# Designing an antibody Fv against an EF-hand domain-containing protein

The target is an EF-hand domain-containing protein from Rhodobacterales.

Target sequence: MSYTEADIRIEALKELDASPTGTLTTAELITLLEARLSPTGQDAEILDDRSDTYFSQKVRNLVSHKDQSTSLQTRGLAIYNGDNESWTITDKGRAEVAALT

Starting Fv, numbered sequentially along each chain: VH: QVQLQESGPGLVKPSETLSLTCTVSGYSSSSSYVDGWIRQPPGKGLEWIGSIMRHGRTLYNPSLKTRVTISVDTSKNQFSLKLSSVTAADTAVYYCARAEYEKVSDSGRYKFAGAIWGQGTMVTVSS VL: QSALTQPPSASGSPGQSVTISCTGTSSNIGGSNYVSWYQQHPGKAPKLMIYEVSKRPSGVPDRFSGSKSGNTASLTVSGLQAEDEADYYCSSSNGGFLEVFGGGTKLTVL

Predicted structure:
Amino acid sequence: MSYTEADIRIEALKELDASPTGTLTTAELITLLEARLSPTGQDAEILDDRSDTYFSQKVRNLVSHKDQSTSLQTRGLAIYNGDNESWTITDKGRAEVAALT
Amino acid sequence: QVQLQESGPGLVKPSETLSLTCTVSGYSSSSSYVDGWIRQPPGKGLEWIGSIMRHGRTLYNPSLKTRVTISVDTSKNQFSLKLSSVTAADTAVYYCARAEYEKVSDSGRYKFAGAIWGQGTMVTVSS
Amino acid sequence: QSALTQPPSASGSPGQSVTISCTGTSSNIGGSNYVSWYQQHPGKAPKLMIYEVSKRPSGVPDRFSGSKSGNTASLTVSGLQAEDEADYYCSSSNGGFLEVFGGGTKLTVL
């Protein structure tokens, strides 16, 4: 299954909410999302000149695009910490996940 | 203080399903927790089986994933393990454990507050 | 996932220091702050000695310390005592829930 960046934002927020601490590094998010979502097709393909997948790049794009109007950070759902390359969910983010169920 | 106690049959026949329950008793001020199962074959090391978290999110050891189910019964303060299609390789002491977490102020963050282990129960897989 | 590698045994004399290593990858040890160490005496459940790389739970003596450098975590037991003779396991988790254990190290006090 192929995932859009909008899908990845929602699924990453769910992982942050499920996390015992509410904080996950970008690397931890990739691992957990790959395990749960089992990406296939182009998302599972290895990027040219890299050791990671197109799917993993889409997760890293959450960071590259963190200042866009649709991002987790701009919407106040999670905060990115550049010092340790991690996302931390906010109470608003937890409420957003609760509204999806 | 929270206590955990494993219960279930000590002997299981090959090809059948191993079924264990962990009963949680006592009081904790912790606001969140993760429940899990760990096993240890005789004379061998610890192996994480799986965990269950918020909203029923489960994560399983990939080597066991196709045979494992962990579930919660909040009305009984219990969580359980089912391991299907057992063989002699599944003979082990089975532990349940809980990691407790406390909310950090007015944030979405939690910090580790402690771990509690059951005393373990031996399960033998034999004809 | 990947296994965490520990030496199968370690030894020291009373009063000495012993360091037990736990080597993984950038995806488990190198990239995780959720590295733990457990002590297990025969017939007993494991006891948490170190969490989050270097923190001690209440009741654990300060002669037990943990650290991490690159992809290797270390448990140091200083002022070695006979009661420290036990099996020691490292573990790593992703955000506190995907746990992998090392193979264990038997610590002998000579």

All structures and binding outcomes here come from computation, and none has been measured.

## Heavy-chain CDR-H3 at the target's Thr88 and Thr21

The first candidate carries heavy-chain R109G. In the starting design, which serves as the template, Arg109 rests against Thr88 on a target strand. Our calculations indicate that R109G is roughly neutral toward complex formation. Glycine only grazes the target's Thr21, Thr88 and Ile89, so the long, charged side chain seems to contribute little. The template stays as it is.

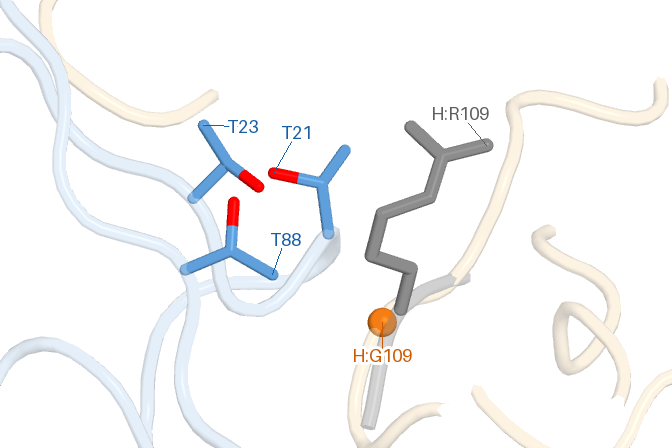
Heavy-chain R109G beside target Thr21, Thr23 and Thr88, with the old side chain gray, the new one orange and the target's residues blue. These views use one predicted model apiece and draw its polar contacts as dashes; the discussion ignores those that don't recur across predictions.

Next door, heavy-chain Y110G removes a tyrosine that lies against the target's Thr21 and Arg94 and makes a backbone-to-backbone hydrogen bond with Thr21. Predicted affinity for this variant goes down. Gly110 merely brushes Thr21, and heavy-chain His55 loses its hydrogen bond to target Asp17, although light-chain Asn94 gains contact with target Leu32. Glycine has no ring to cover the surface, and its flexibility may also loosen the backbone pairing. The swap is dropped.

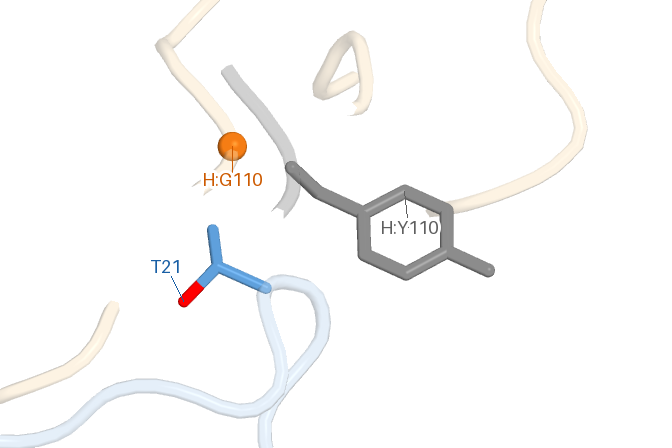
Heavy-chain Y110G at target Thr21, with the old binder superimposed on the new pose.

## Heavy-chain CDR-H2 at the target's Glu15 and Asp17

Heavy-chain R54T replaces an arginine that forms a salt bridge with target Asp17 and hydrogen-bonds to its backbone, while sitting near the like charge of target Arg94. Binding is computed to be weaker. Thr54 makes no lasting contact, and both the heavy-chain His55 bond to Asp17 and the light-chain Leu98 contact with target Leu32 disappear. Threonine is short and uncharged, and holding Asp17 apparently matters more than relieving any repulsion from Arg94. Arg54 stays.

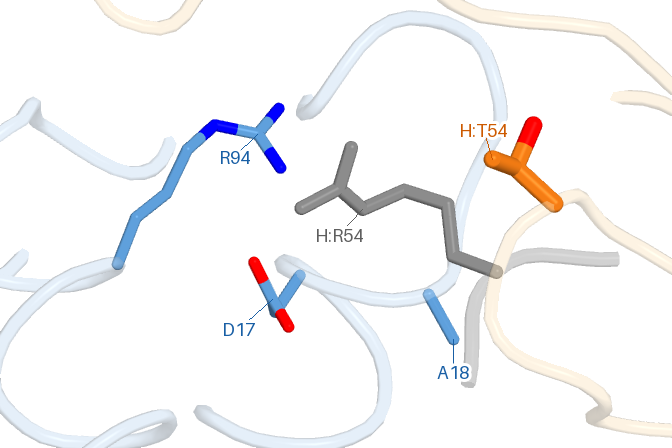
Heavy-chain R54T with target Asp17, Ala18 and Arg94.

Heavy-chain R57E reverses a charge. Arg57 pairs with target Glu15 and leans on Ala18 and Arg36, the latter another positive residue. Our calculations indicate that R57E strongly disfavors complex formation. The variant cannot be placed reliably on the target, so there are no new contacts to read. A glutamate might have suited Arg36, but it probably turns the attraction to Glu15 into repulsion. The template is unchanged.

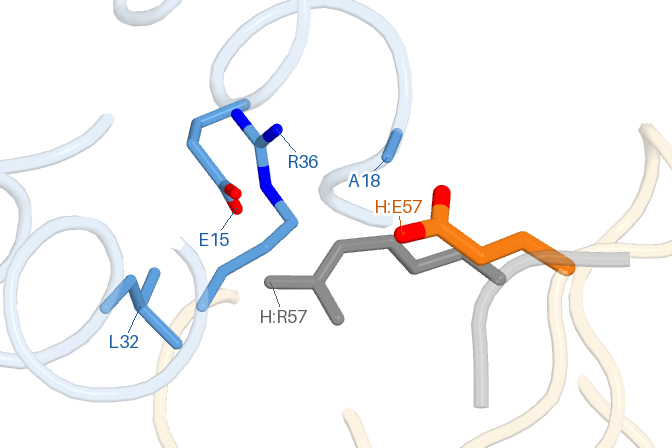
Heavy-chain R57E with target Glu15, Ala18, Leu32 and Arg36.

## Both chains around the target's Pro20 and Thr21 loop

The light-chain pair Y34F/N94R alters Tyr34, which touches and hydrogen-bonds to target Thr21, and Asn94, which sits against Glu28 on a target helix. Predicted affinity stays about the same. Phe34 keeps the contact with Thr21 but lacks the hydroxyl for the bond. Arg94 of the light chain still meets Glu28 and adds a hydrogen bond to target Thr31, while light-chain Leu98 leaves target Leu32. The swaps may each be mild or may offset one another, and neither is kept.

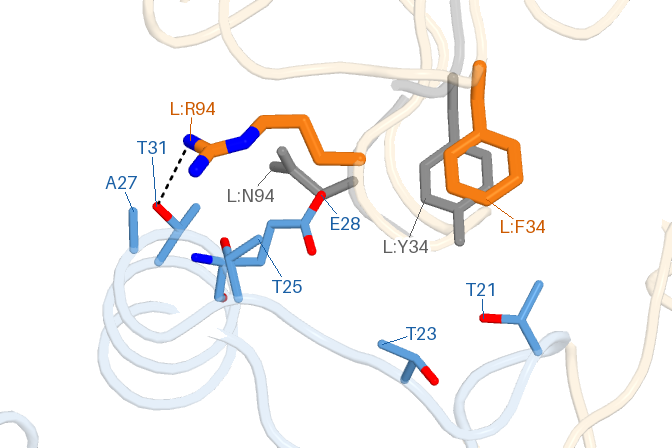
Light-chain Y34F/N94R with target Thr21, Thr23, Thr25, Ala27, Glu28 and Thr31.

Heavy-chain Y101I changes a CDR-H3 tyrosine that lies over the target's Pro20 and Thr21. Computed for this swap is much weaker binding. No dependable bound arrangement emerges. Aromatic rings stack well against proline, and the branched isoleucine, though hydrophobic, may be the wrong shape for this loop. Tyr101 remains.

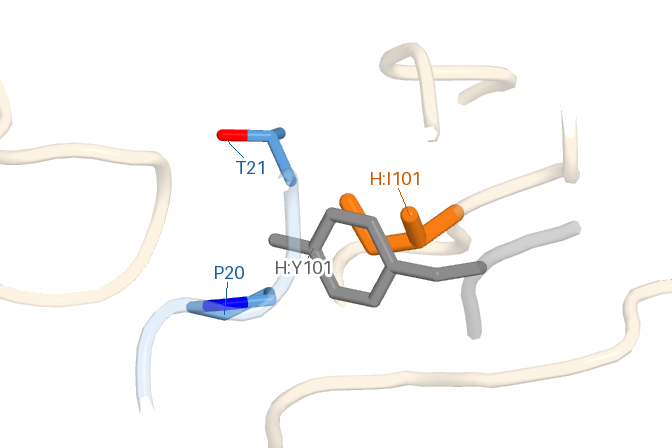
Heavy-chain Y101I with target Pro20 and Thr21.

Heavy-chain Y110T returns to the tyrosine that pairs with the backbone of target Thr21 and covers Thr21 and Arg94. Our calculations indicate that Y110T disfavors complex formation. Thr110 preserves the backbone pairing and adds a hydrogen bond to the backbone of target Pro20, while heavy-chain Gly108 gains a backbone bond with target Ile89. Glycine and threonine both give up the ring's packing, which suggests that this packing is what counts and that extra hydrogen bonds do not replace it. The swap is set aside.

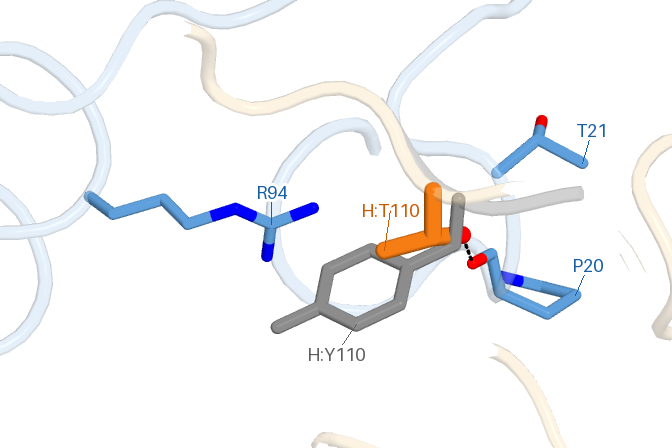
Heavy-chain Y110T with target Pro20, Thr21 and Arg94.

The next candidate combines heavy-chain Y101G with light-chain Y34W. Tyr101 covers target Pro20 and Thr21, and Tyr34 touches and hydrogen-bonds to Thr21. Predicted affinity for Y101G/Y34W goes down. Gly101 hardly reaches Pro20, while Trp34 spreads over Pro20 and Thr21 without the hydrogen bond. Heavy-chain Ser32 now contacts Pro20 and bonds to the backbone of target Ser19 and Pro20, and heavy-chain Arg57 leaves target Ala18.

The predicted loss is smaller than with Y101I, perhaps because these neighbors partly stand in for the missing ring, but the two swaps cannot be separated. Neither enters the template.

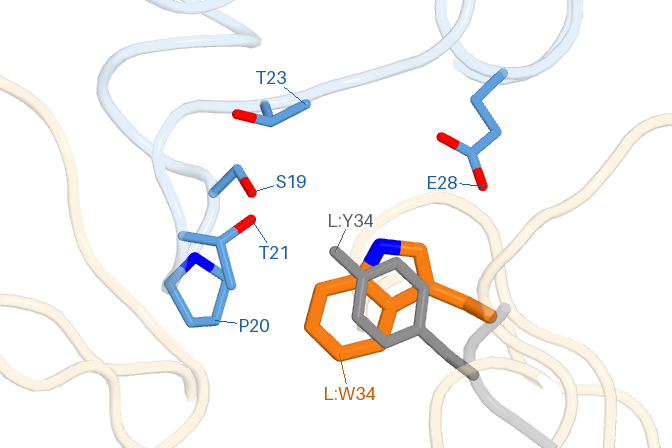
Light-chain Y34W with target Ser19, Pro20, Thr21, Thr23 and Glu28.

## CDR-H2 and the light chain at the target's Asp17 and Glu28 helices

Heavy-chain R54T now appears with light-chain G31D. Arg54 holds target Asp17 by both side chain and backbone, whereas Gly31 in CDR-L1 has no regular partner. The pair is computed to bind more weakly. Thr54 again makes no stable contact, and Asp31 settles against target Ala27. In the light chain, Tyr34 gains contact with target Glu28 and a bond to the Thr23 backbone, but Gly95 loses its bond to Glu28 and Leu98 leaves target Leu32. As with R54T alone, losing the hold on Asp17 is the likely cost, and G31D does not make up for it. Both are discarded.

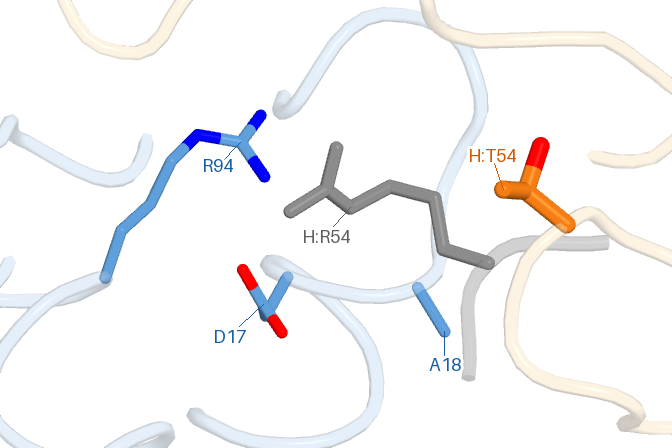
Heavy-chain R54T with target Asp17, Ala18 and Arg94.

Heavy-chain H55M replaces the histidine that hydrogen-bonds to target Asp17. Our calculations indicate that H55M favors complex formation. Met55 itself has no steady hold on the target, and the gains appear in the light chain: the Gly31 backbone bonds to target Thr25, Asn33 rests on Thr25, and Ser32 bonds to target Glu28. Meanwhile, light-chain Gly95 loses its bond to Glu28, and heavy-chain Arg57 no longer leans on target Arg36. The Fv may be settling a little differently, but the local contacts do not explain the gain. This candidate becomes the template.

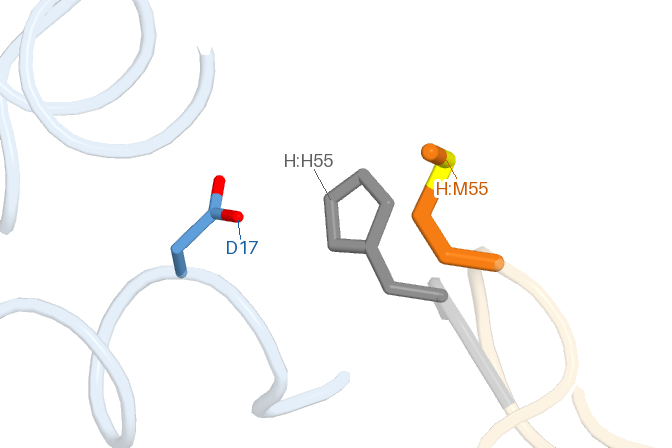
Heavy-chain H55M with target Asp17.

## CDR-H3 and CDR-L3 at the target's Pro20, Leu32 and Asp91

On the H55M template, heavy-chain Y101F is combined with light-chain F97D. Tyr101 lies on target Pro20 and Thr21, and Phe97 on target Leu32. Predicted affinity for Y101F/F97D falls sharply. The complex is too uncertain to assign contacts. Putting a carboxylate against a leucine is a plausible cause, since it is costly to strip water from a charge that has no partner. The missing Tyr101 hydroxyl could also matter, as neither swap is tested alone. The template keeps both original residues.

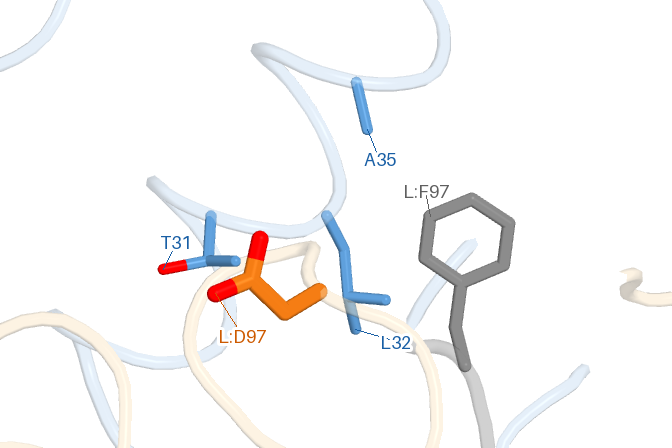
Light-chain F97D with target Thr31, Leu32 and Ala35, the variant superimposed on the earlier design's pose.

Another candidate joins heavy-chain K103Q and light-chain N94P. Lys103 forms a salt bridge with target Asp91, and Asn94 now nestles against target Glu28, Thr31 and Leu32. The computed result is far weaker binding. Gln103 finds no lasting partner, and Pro94 retains only Glu28. Heavy-chain Tyr110 comes off target Arg94, and light-chain Asn33 loses both its contact with target Thr25 and its backbone bond to Glu28. Glutamine removes a charge pair and proline restricts the loop's backbone, so either or both could be responsible. The pair is dropped.

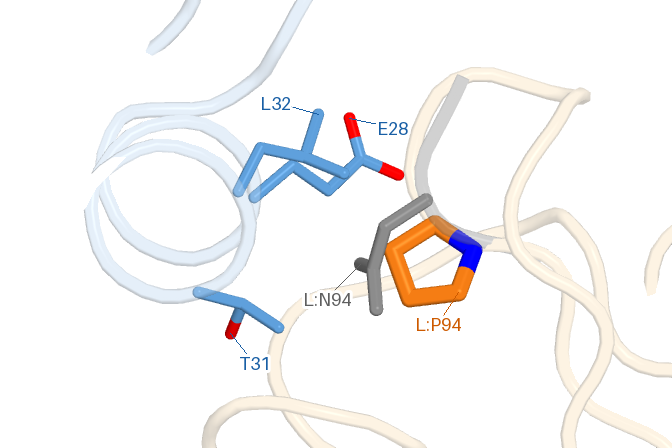
Light-chain N94P with target Glu28, Thr31 and Leu32.

Light-chain F97Y/L98F enlarges adjacent CDR-L3 residues. Phe97 sits on target Leu32, and Leu98 only skims target Thr31 and Ala35. Our calculations indicate that F97Y/L98F disfavors complex formation. Tyr97 lies against target Ser19 and Pro20 instead of Leu32, and Phe98 makes no consistent contact. Light-chain Gly95 regains its bond to target Glu28, but Asn33 loses Thr25 and Glu28, and Tyr34 loses the Thr23 backbone. The added bulk may unseat CDR-L1 from this part of the target. The template is unchanged.

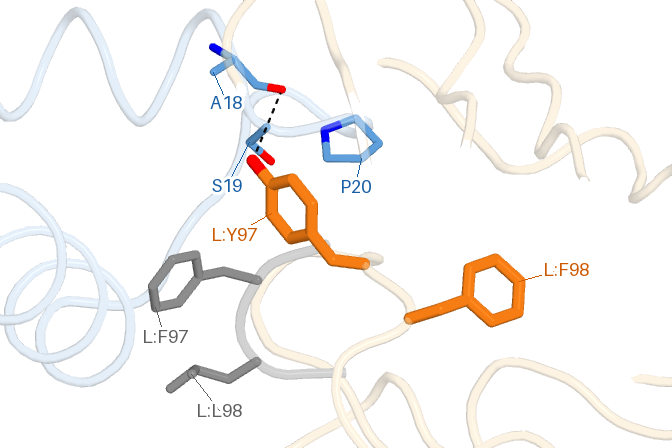
Light-chain F97Y/L98F with target Ala18, Ser19 and Pro20, the old binder superimposed on the new pose.

## The heavy-chain loops at the target's Pro20, Asp17 and Thr88

Heavy-chain S32N/V34S changes CDR-H1, where Ser32 has no steady contact and Val34 presses on target Pro20. Predicted affinity for this variant goes up. Asn32 hydrogen-bonds to the Pro20 backbone, while Ser34 touches the proline only lightly. Heavy-chain Arg54 gains contact with target Ala18 and Leu59 with target Leu32, though light-chain Asn33 slips off target Thr25. The longer asparagine may reach a carbonyl that serine misses in the template, and the smaller residue at 34 may let the loop settle, but the credit belongs to the pair. Both swaps join H55M in the template.

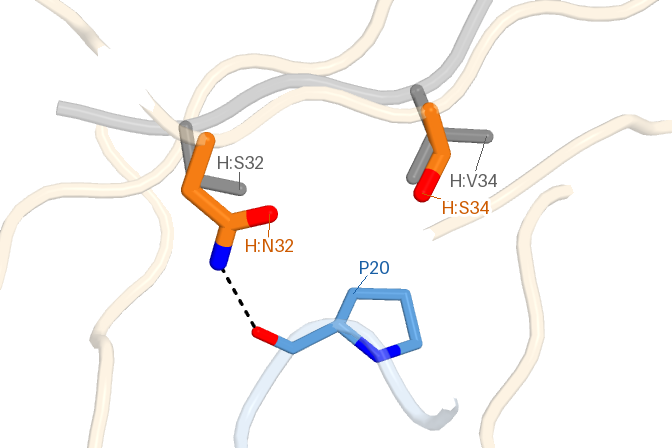
Heavy-chain S32N/V34S with target Pro20.

Heavy-chain M55R/R109E alters Met55, which only brushes target Asp17, and Arg109, which rests on target Thr88. Computed for M55R/R109E is tighter binding. Arg55 forms a salt bridge with Asp17 alongside Arg54, and Glu109 keeps the Thr88 contact. The new salt bridge is the likelier contributor, given that position 109 also tolerates glycine, but a benefit from the glutamate cannot be excluded. Both swaps are carried forward.

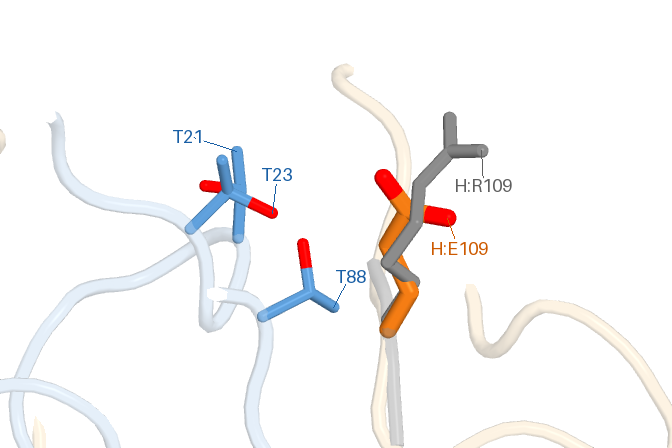
Heavy-chain R109E with target Thr21, Thr23 and Thr88.

## What the target wants from a binder

The best design overall carries heavy-chain S32N/V34S/H55R/R109E and the original light chain. It is predicted to bind far better than the starting Fv, and its interface is modelled with confidence.

Its sequence is: VH: QVQLQESGPGLVKPSETLSLTCTVSGYSSSSNYSDGWIRQPPGKGLEWIGSIMRRGRTLYNPSLKTRVTISVDTSKNQFSLKLSSVTAADTAVYYCARAEYEKVSDSGEYKFAGAIWGQGTMVTVSS VL: QSALTQPPSASGSPGQSVTISCTGTSSNIGGSNYVSWYQQHPGKAPKLMIYEVSKRPSGVPDRFSGSKSGNTASLTVSGLQAEDEADYYCSSSNGGFLEVFGGGTKLTVL

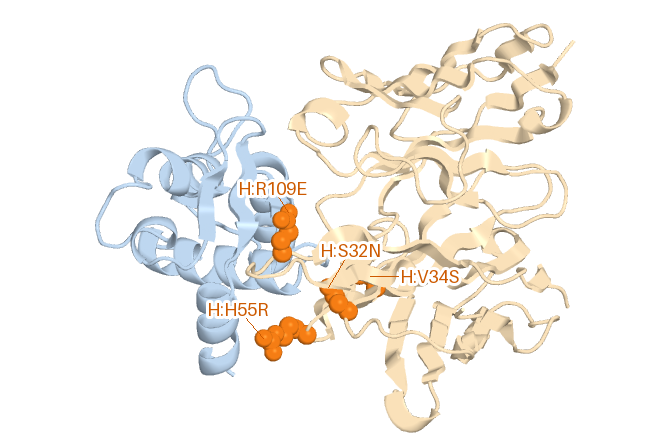
The whole final complex, with the target pale blue, the binder pale orange and side chains that differ from the start shown as orange spheres.

The predictions favor long, positive side chains facing the target's acidic residues. Heavy-chain Arg54 and Arg55 meet Asp17, Arg57 meets Glu15, and Lys103 meets Asp91. The evidence is most direct for Arg54 and Arg57, which are worth keeping even with target arginines nearby.

Around the target's Pro20 and Thr21, the predictions favor tyrosines at heavy-chain 101 and 110, together with the Asn32/Ser34 pair in CDR-H1. Heavy-chain Met53 also lies against Pro20, and light-chain Tyr34 bonds to Thr21. Heavy-chain 109 looks permissive.

Along the target's Thr25 to Leu32 stretch, the favored design uses polar contacts from CDR-L1, with light-chain Asn94 against the helix and heavy-chain Leu59 on Leu32.

The predictions argue against a short, neutral residue at heavy-chain 54, an acid at 57, and small or aliphatic replacements for the CDR-H3 tyrosines. On the less certain evidence of paired swaps, they also discourage neutralizing heavy-chain Lys103 and putting proline, an acid or extra aromatic bulk into CDR-L3.